User: My target is a DUF1801 domain-containing protein from a Chloroflexota bacterium: MRSRAGMSPSAFDRYFDELGEAERRVAFAVRDAVREAVGDNPRVSETTKWNYPAWVHTGKRGNMCSIMGANGYVRLQFFRGAELSEAESRLEGTGKGMRHLKVWCDREFPGEAIRSLVSDAVSLHGSQGT

My starting design is an 86-residue minibinder: SLLEEYKRLVEEFERSSDPERRRRLRERLKEILREVKRRAEERAKRAGGERRRDLEDLVELFQAFIDLGDNAFRAALEAVEWVLEQ

Predicted complex (target, then binder):
């Protein structure tokens, strides 16, 4: 019986506390949605290596996704998002691999899109790291 | 040092309310971020395996910091420090 209720506070939460109030609430909601989609997967771990919240896949080194605050929205960034962008038209970005989803503080929270993207990212990183 | 300049400018940016001063600080902070990104790119070319992939991810992250500008100067500090002290 594994429960996410047993997860300890982390430096993740320190980053979020520095955001504006609306952005912080959305950032926590995004974090919770990512954690829900990842579940108890032993291959995914949380890190704040460069002082921002990120998830890494232990089967393949490098970041899977991360959260950054902006003005009026929160970014959920996927480091291999280019390989995900055909599944979700709302992904933005022009980098080699990174794409992001903007989660606007004044719009409906896109929980299903987040869960789907994170699940796909977990599968993508796991298939290359196994 | 470039790191000490970056740290000082972030603090000054956060304390400034004058639009012209903020503009100049923003421009210099982004300039520093672009240089740090360039150094990470150069280091990635000399690296292999997982280290190269990590550095390439960091290059992408620096681009995100540059794009977010005002909202990311503080958040970028640890990454800036890591690159400049390596």
């Amino acid at each position: 019986m594994r429960s996410r209720a047993g997860m300890s506070p982390s430096a993740f939460d320190r980053y979020f506390d520095e955001l504006g109030e609306a952005e912080r609430r959305v950032a926590f909601a995004v974090r919770d949605a990512v954690r829900e989609a990842v579940g108890d997967n032993p291959r995914v771990s949380e890190t704040t290596k460069w002082n921002y919240p990120a998830w890494v896949h232990t089967g393949k080194r490098g970041n899977m996704c991360s959260i950054m605050g902006a003005n009026g929205y929160v970014r959920l960034q996927f480091f291999r998002g280019a390989e995900l962008s055909e599944a979700e038209s709302r992904l933005e970005g022009t980098g080699k691999g990174m794409r992001h989803l903007k989660v606007w503080c004044d719009r409906e929270f896109p929980g299903e899109a987040i869960r789907s993207l994170v699940s796909d990212a977990v599968s993508l990183h796991g298939s290359q790291g196994t | 040092s470039l790191l000490e300049e970056y740290k000082r400018l972030v603090e000054e940016f956060e304390r400034s309310s004058d639009p012209e001063r903020r503009r100049r600080l923003r421009e210099r902070l982004k300039e520093i971020l672009r240089e740090v990104k360039r150094r990470a790119e150069e280091r990635a070319k000399r690296a292999g395996g997982e280290r190269r992939r990590d550095l390439e991810d960091l290059v992408e992250l620096f681009q995100a910091f540059i794009d977010l500008g005002d909202n990311a100067f503080r958040a970028a500090l640890e990454a800036v420090e890591w690159v400049l002290e390596q």

How does it sit?

Expert: All structures and binding outcomes here are computed predictions, not measurements. On the binder's third helix, Leu58, Leu61, Phe65 and Leu68 cover a largely hydrophobic surface including target Trp50, Tyr52, Phe79 and Met68. Binder Glu60 hydrogen-bonds to the target's loop backbone at Lys96 and Gly97. The fourth helix rests against target Trp50, Asn51 and Ala70.

User: How does binding shift, if at all, with Glu78Met and Trp82Leu?

Expert: Predicted binding doesn't shift appreciably. The binder repositions, with Met78 reaching target Tyr15 and Tyr52 and Leu82 meeting target Trp50. Binder Leu68 leaves target Met68, perhaps offsetting those gains.

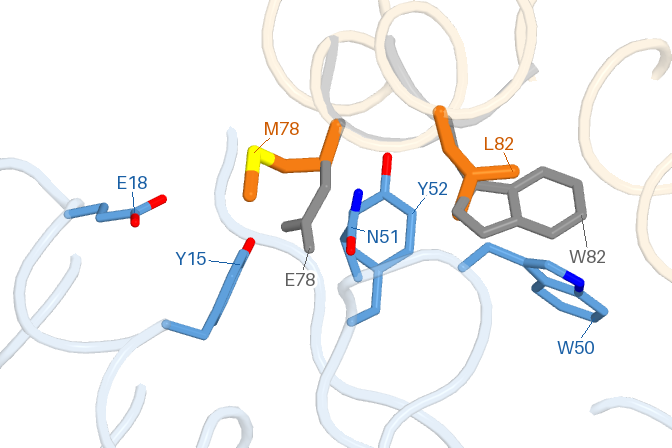
Glu78Met and Trp82Leu near target Trp50 and Tyr52, with the old binder overlaid on the new pose: old side chains gray, new orange, target blue. Dashes in these pictures mark polar contacts in a single prediction; the text goes by what most predictions agree on, which may be fewer bonds.

User: Would ordering Leu58Met, Glu60Trp and Asn71Tyr give me a better binder?

Expert: No, a far worse one is predicted. Met58 and Tyr71 retain their predecessors' contacts, but Trp60 loses the bonds to target Lys96 and Gly97. That loop's backbone probably suits a carboxylate better than an indole.

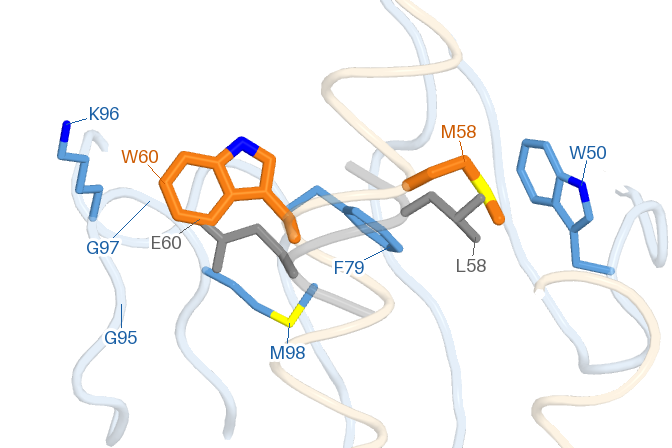
Glu60Trp and Leu58Met with target Trp50, Lys96 and Gly97.

User: Briefly, how do Asp54Arg, Ala64Phe and Ala79Arg change binding?

Expert: They sharply erode predicted binding. All three add bulk, including where Ala79 meets target Trp50. Crowding is plausible, but no reliable pose emerges to confirm it.

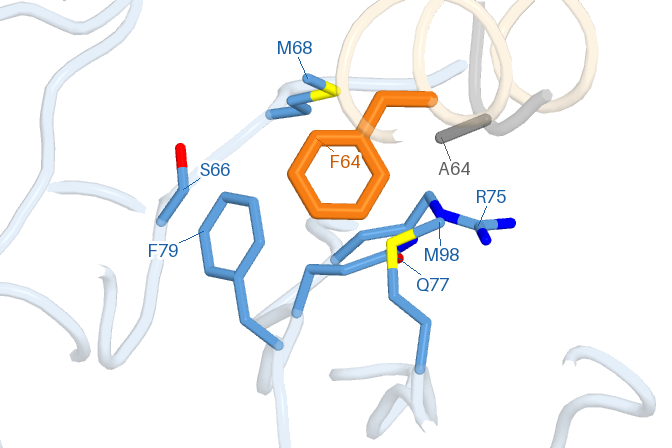
Ala64Phe with target Met68, Arg75 and Gln77.

User: Should the Asp57Ser, Ala75Ser variant bind worse than the reference, our best design so far?

Expert: No, it is expected to bind about the same. Ser75 gains hydrogen bonds to target Tyr52, while position 57 loses its bond to target Asn63, possibly an even trade.

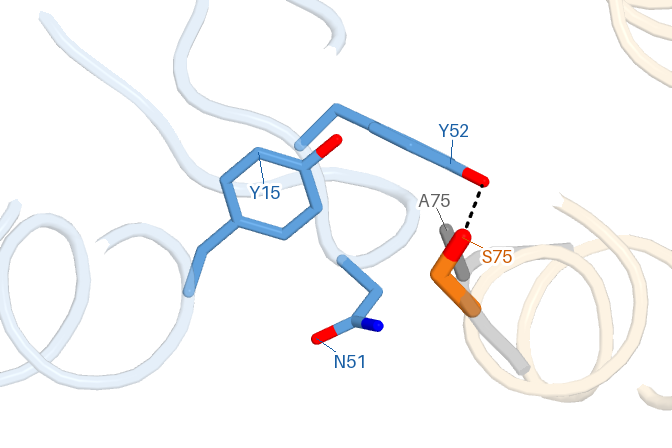
Ala75Ser with target Tyr15, Asn51 and Tyr52.

User: With Arg53Glu and Leu61Val, would the binder hold on more firmly?

Expert: Yes, more firmly in the prediction, so this becomes the reference. Arg53 only grazes target Lys60 and Arg61, whereas Glu53 bonds to the latter's backbone and probably suits these positive neighbours better. Val61 keeps leucine's contacts and adds target Trp50. Either replacement could be responsible.

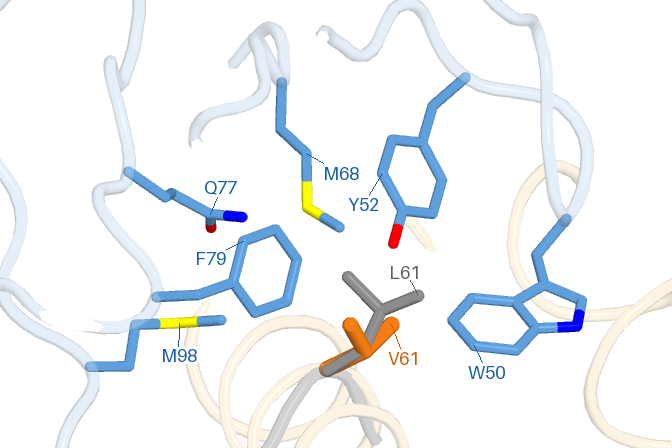
Leu61Val with target Trp50, Tyr52 and Phe79.

User: Can the Leu58Lys, Phe65Ile, Leu68Lys variant out-bind the reference?

Expert: No, it is predicted to fall far short. The pose moves, Ile65 loses phenylalanine's packing against target Tyr52 and Met68, and Lys68 finds no lasting partner. Lysine likely fits poorly where leucine lay beside target Met68 and positively charged Arg75.

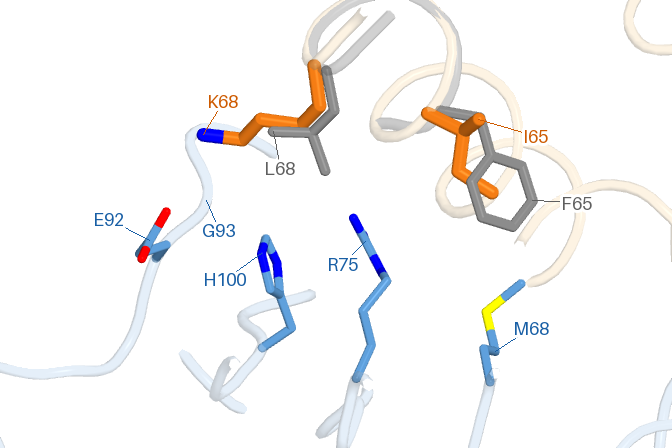
Leu68Lys and Phe65Ile near target Met68 and Arg75, with the old binder overlaid on the new pose.

User: How does binding shift with Asp67Phe, Ala75Ser and Ala76Gly?

Expert: Predicted binding shifts upward, and all three join the reference. Ser75 nestles against target Tyr15 and Tyr52, hydrogen-bonding to the latter, as does Gly76's backbone. Phe67 remains peripheral. Since Ser75 appeared in an earlier tie, glycine may help it settle, though no replacement is isolated.

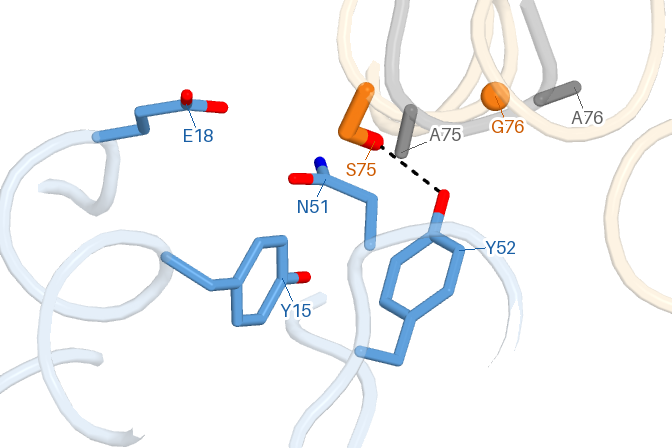
Ala75Ser and Ala76Gly with target Tyr15, Asn51 and Tyr52.

User: Would Phe67Glu with Glu78Tyr give me a better binder?

Expert: No, an equivalent one is predicted. Glu67 gains a salt bridge to target Arg75, and Tyr78 stays against target Trp50 and Asn51. Binder Ser75 loses some contacts, perhaps cancelling the gain.

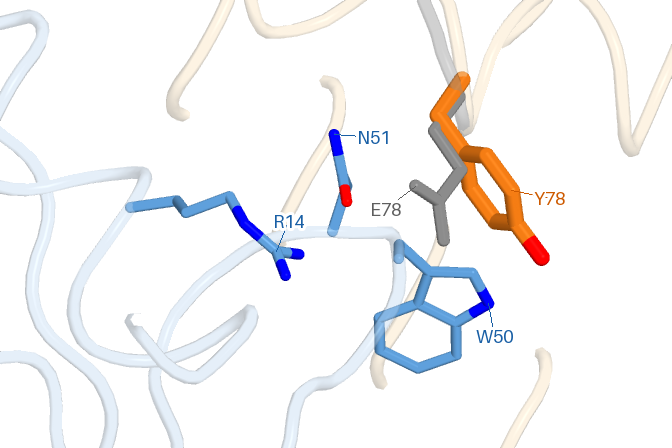
Glu78Tyr with target Arg14, Trp50 and Asn51.

User: What do Asp57Glu, Glu60Asn and Ser75Asn do to binding?

Expert: They greatly erode modelled binding. Glu57 still bonds to target Asn63, but the shorter, neutral Asn60 loses the bonds to the target's Lys96–Met98 backbone, and Asn75 loses those to target Asn51 and Tyr52. Both losses plausibly matter.

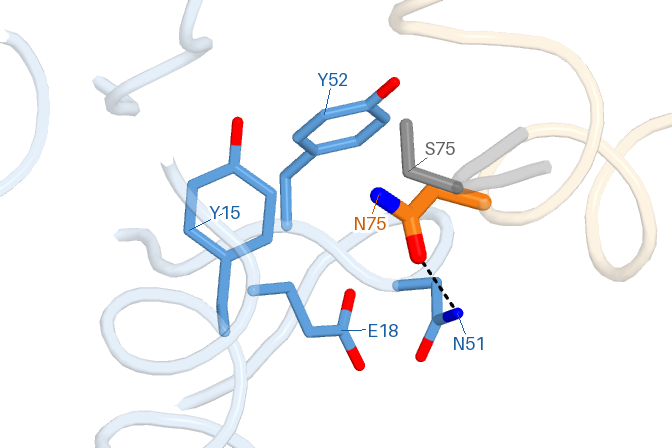
Ser75Asn with target Tyr15, Asn51 and Tyr52.

User: Should the Asp57Ser, Leu58Ala, Asn71Lys variant bind worse than the reference?

Expert: Yes, far worse by prediction. All three positions keep their partners, so their contacts explain little. Alanine may cover target Trp50 less well, and binder Glu53 loses its bond to target Arg61.

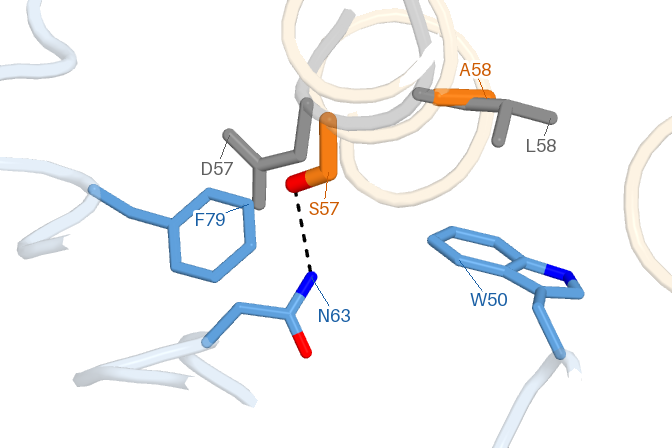
Asp57Ser and Leu58Ala with target Trp50, Asn63 and Phe79.

User: Would Val61Ile and Ala64Leu make the binder hold more firmly?

Expert: No, it is expected to hold less firmly. Ile61 adds target Met68 and Met98, and Leu64 reaches target Arg75, but binder Leu68 and Asn71 both leave target Ala70. The extra bulk may prop them away.

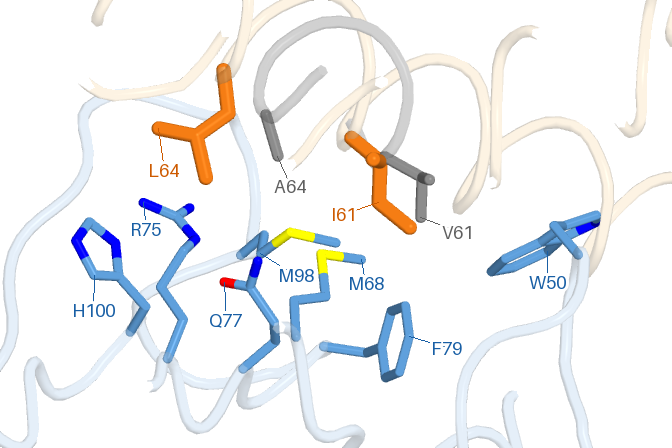
Val61Ile and Ala64Leu with target Met68, Arg75 and Met98.

User: Can the Asp57Ser, Phe67Glu, Glu78Tyr variant out-bind the reference?

Expert: No, the prediction is a tie. Ser57 preserves aspartate's contacts with target Asn63 and Phe79. The other two replacements also tie without it, suggesting that position 57 needs no charge.

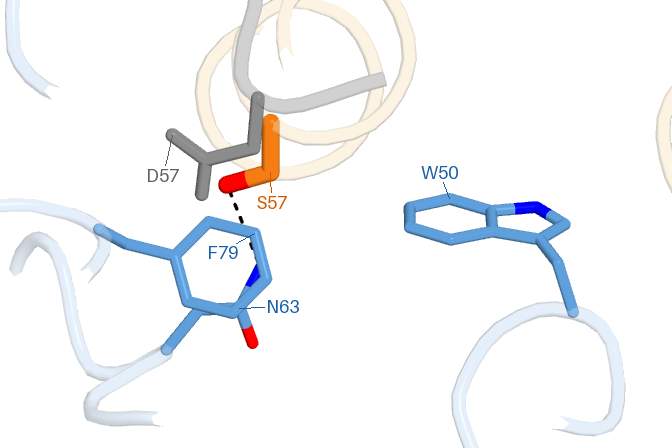
Asp57Ser with target Trp50, Asn63 and Phe79.

User: Does binding shift with Phe65Val, Phe67Glu and Glu78Tyr?

Expert: Computed binding stays about level. Val65 gives up packing against target Tyr52 and Met68, but the binder moves, and Tyr78 reaches target Tyr15, Glu18 and Tyr52. This may compensate for the missing ring.

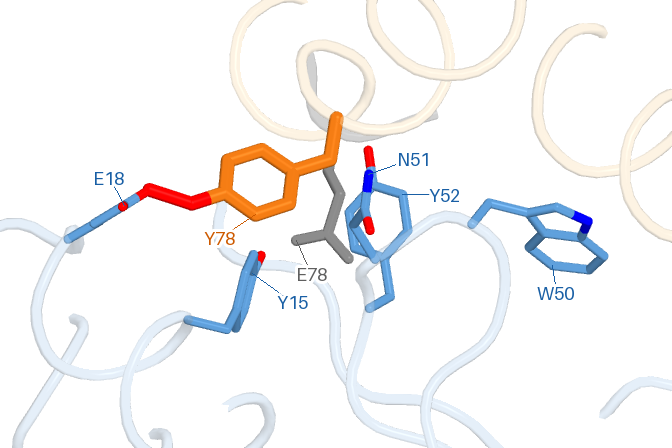
Glu78Tyr near target Tyr15, Glu18 and Tyr52, with the old binder overlaid on the new pose.

User: Would ordering Glu50Gly, Ser75Gln and Trp82Tyr give me a better binder?

Expert: No, a worse one is predicted. Gln75 and binder Gly76 make none of the earlier hydrogen bonds to target Tyr52, and Tyr82 only brushes target Trp50. Binder position 50 stays outside the interface, though glycine could loosen its helix.

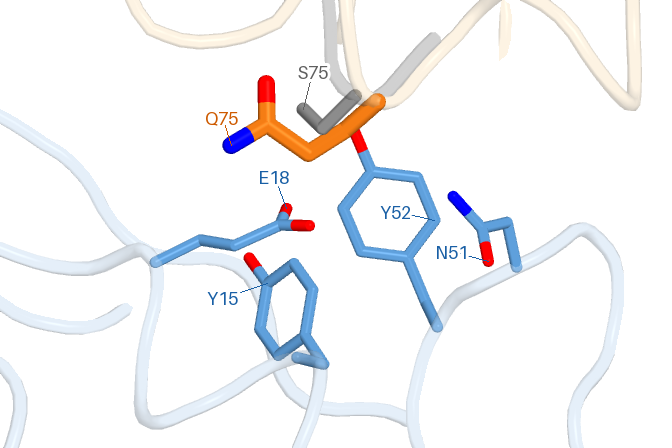
Ser75Gln with target Tyr15, Asn51 and Tyr52.

User: How do Ala64Ser, Phe67Asp and Asn71Lys change binding?

Expert: They erode predicted binding. Ser64 and Asp67 gain polar contacts with target Arg75, and Lys71 keeps asparagine's partners. However, binder Ser75 loses its backbone bonds to target Asn51 and Tyr52, and the new contacts may not repay the cost of shedding water.

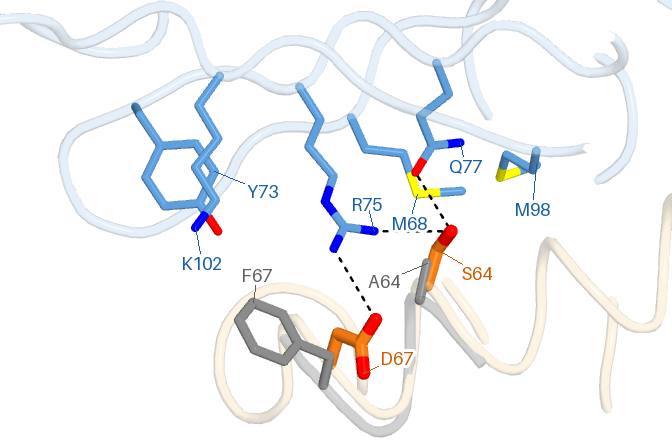
Ala64Ser and Phe67Asp with target Met68, Arg75 and Gln77.

User: Should the Asp57Glu, Phe65Ile variant bind worse than the reference?

Expert: Yes, it is modelled as far worse. Glu57 still bonds to target Asn63, while Ile65 keeps target Met68 but loses Tyr52. Each replacement appears in an earlier large decline, so blame is hard to assign.

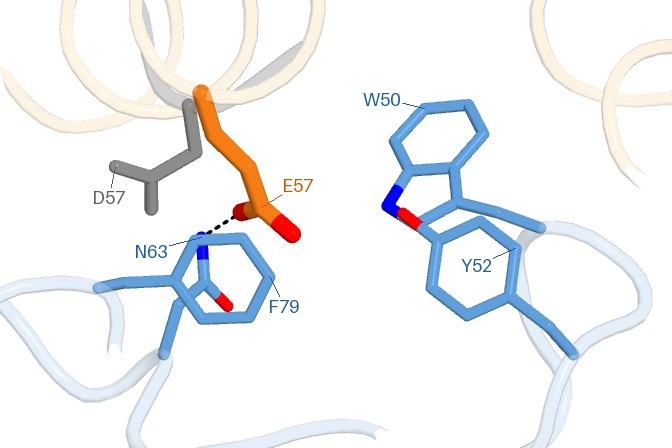
Asp57Glu with target Trp50, Asn63 and Phe79.

User: With Ala64Leu, Asn71Arg and Glu78Asp, would the binder hold more firmly?

Expert: No, far less firmly in the prediction. Leu64 adds packing and Arg71 keeps asparagine's partners. Asp78 pairs with target Arg14, but both it and binder Ala79 leave target Trp50. Uncovering that ring may outweigh the gains.

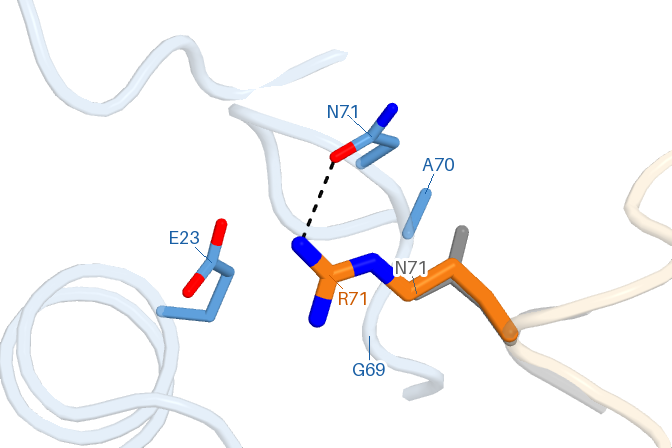
Binder Asn71Arg with target Glu23, Ala70 and Asn71.

User: Can the Leu68Ile, Glu78Tyr variant out-bind the reference?

Expert: No, it is expected to tie. Ile68 retains target Met68, Ala70 and Arg75, adding a backbone bond to target Asn71, while Tyr78 still covers target Trp50. The similar packing probably explains the similar result.

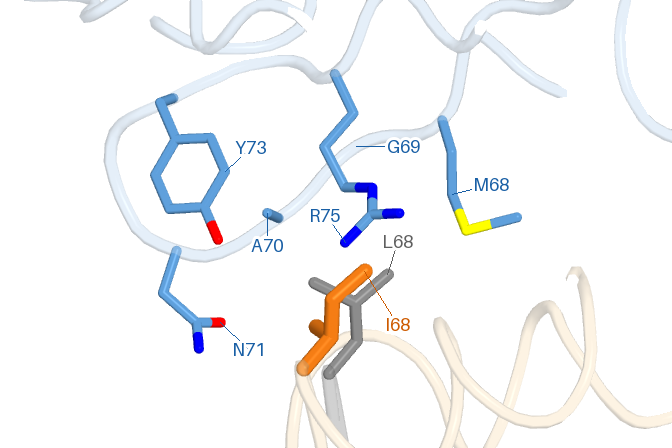
Leu68Ile with target Met68, Ala70 and Arg75.

User: Which design is best overall?

Expert: The one carrying Arg53Glu, Leu61Val, Asp67Phe, Ala75Ser and Ala76Gly, predicted to bind far better than the start: SLLEEYKRLVEEFERSSDPERRRRLRERLKEILREVKRRAEERAKRAGGERREDLEDLVEVFQAFIFLGDNAFRSGLEAVEWVLEQ

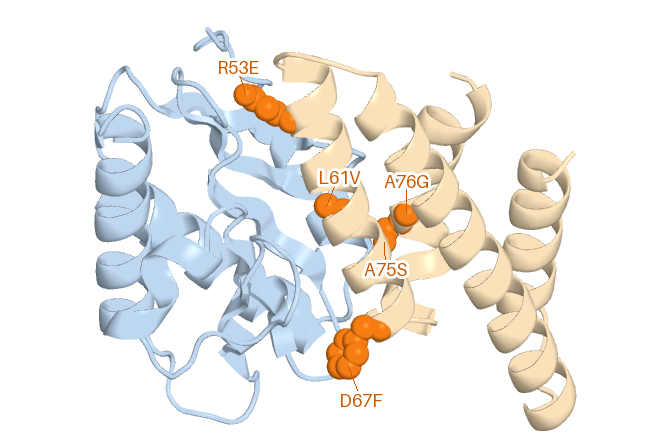
The final complex, with the target pale blue, the binder pale orange and changed side chains as orange spheres.

User: What does this target want from a binder?

Expert: Replacements come in groups here, so single-position lessons are inferences. The predictions favor hydrophobic cover for target Trp50 from binder Leu58, Val61, Ala79 and Trp82, and for target Met68 from binder Phe65 and leucine or isoleucine at 68. They also favor well-placed polar anchors: Glu60 on the target's Lys96–Met98 backbone, Glu53 beside target Arg61, and the small Ser75 and Gly76 against target Tyr52.

On the binder, serine at 57, glutamate at 67 and tyrosine at 78 appear tolerated, and valine at 65 ties in a shifted pose. The predictions argue against replacing binder Leu58, Glu60, Ala64 or Asn71, and against glutamate at 57, isoleucine at 65, lysine at 68 or an amide side chain at 75. No variant that adds a salt bridge to target Arg75 improves predicted binding, so preserving the existing anchors appears to matter more.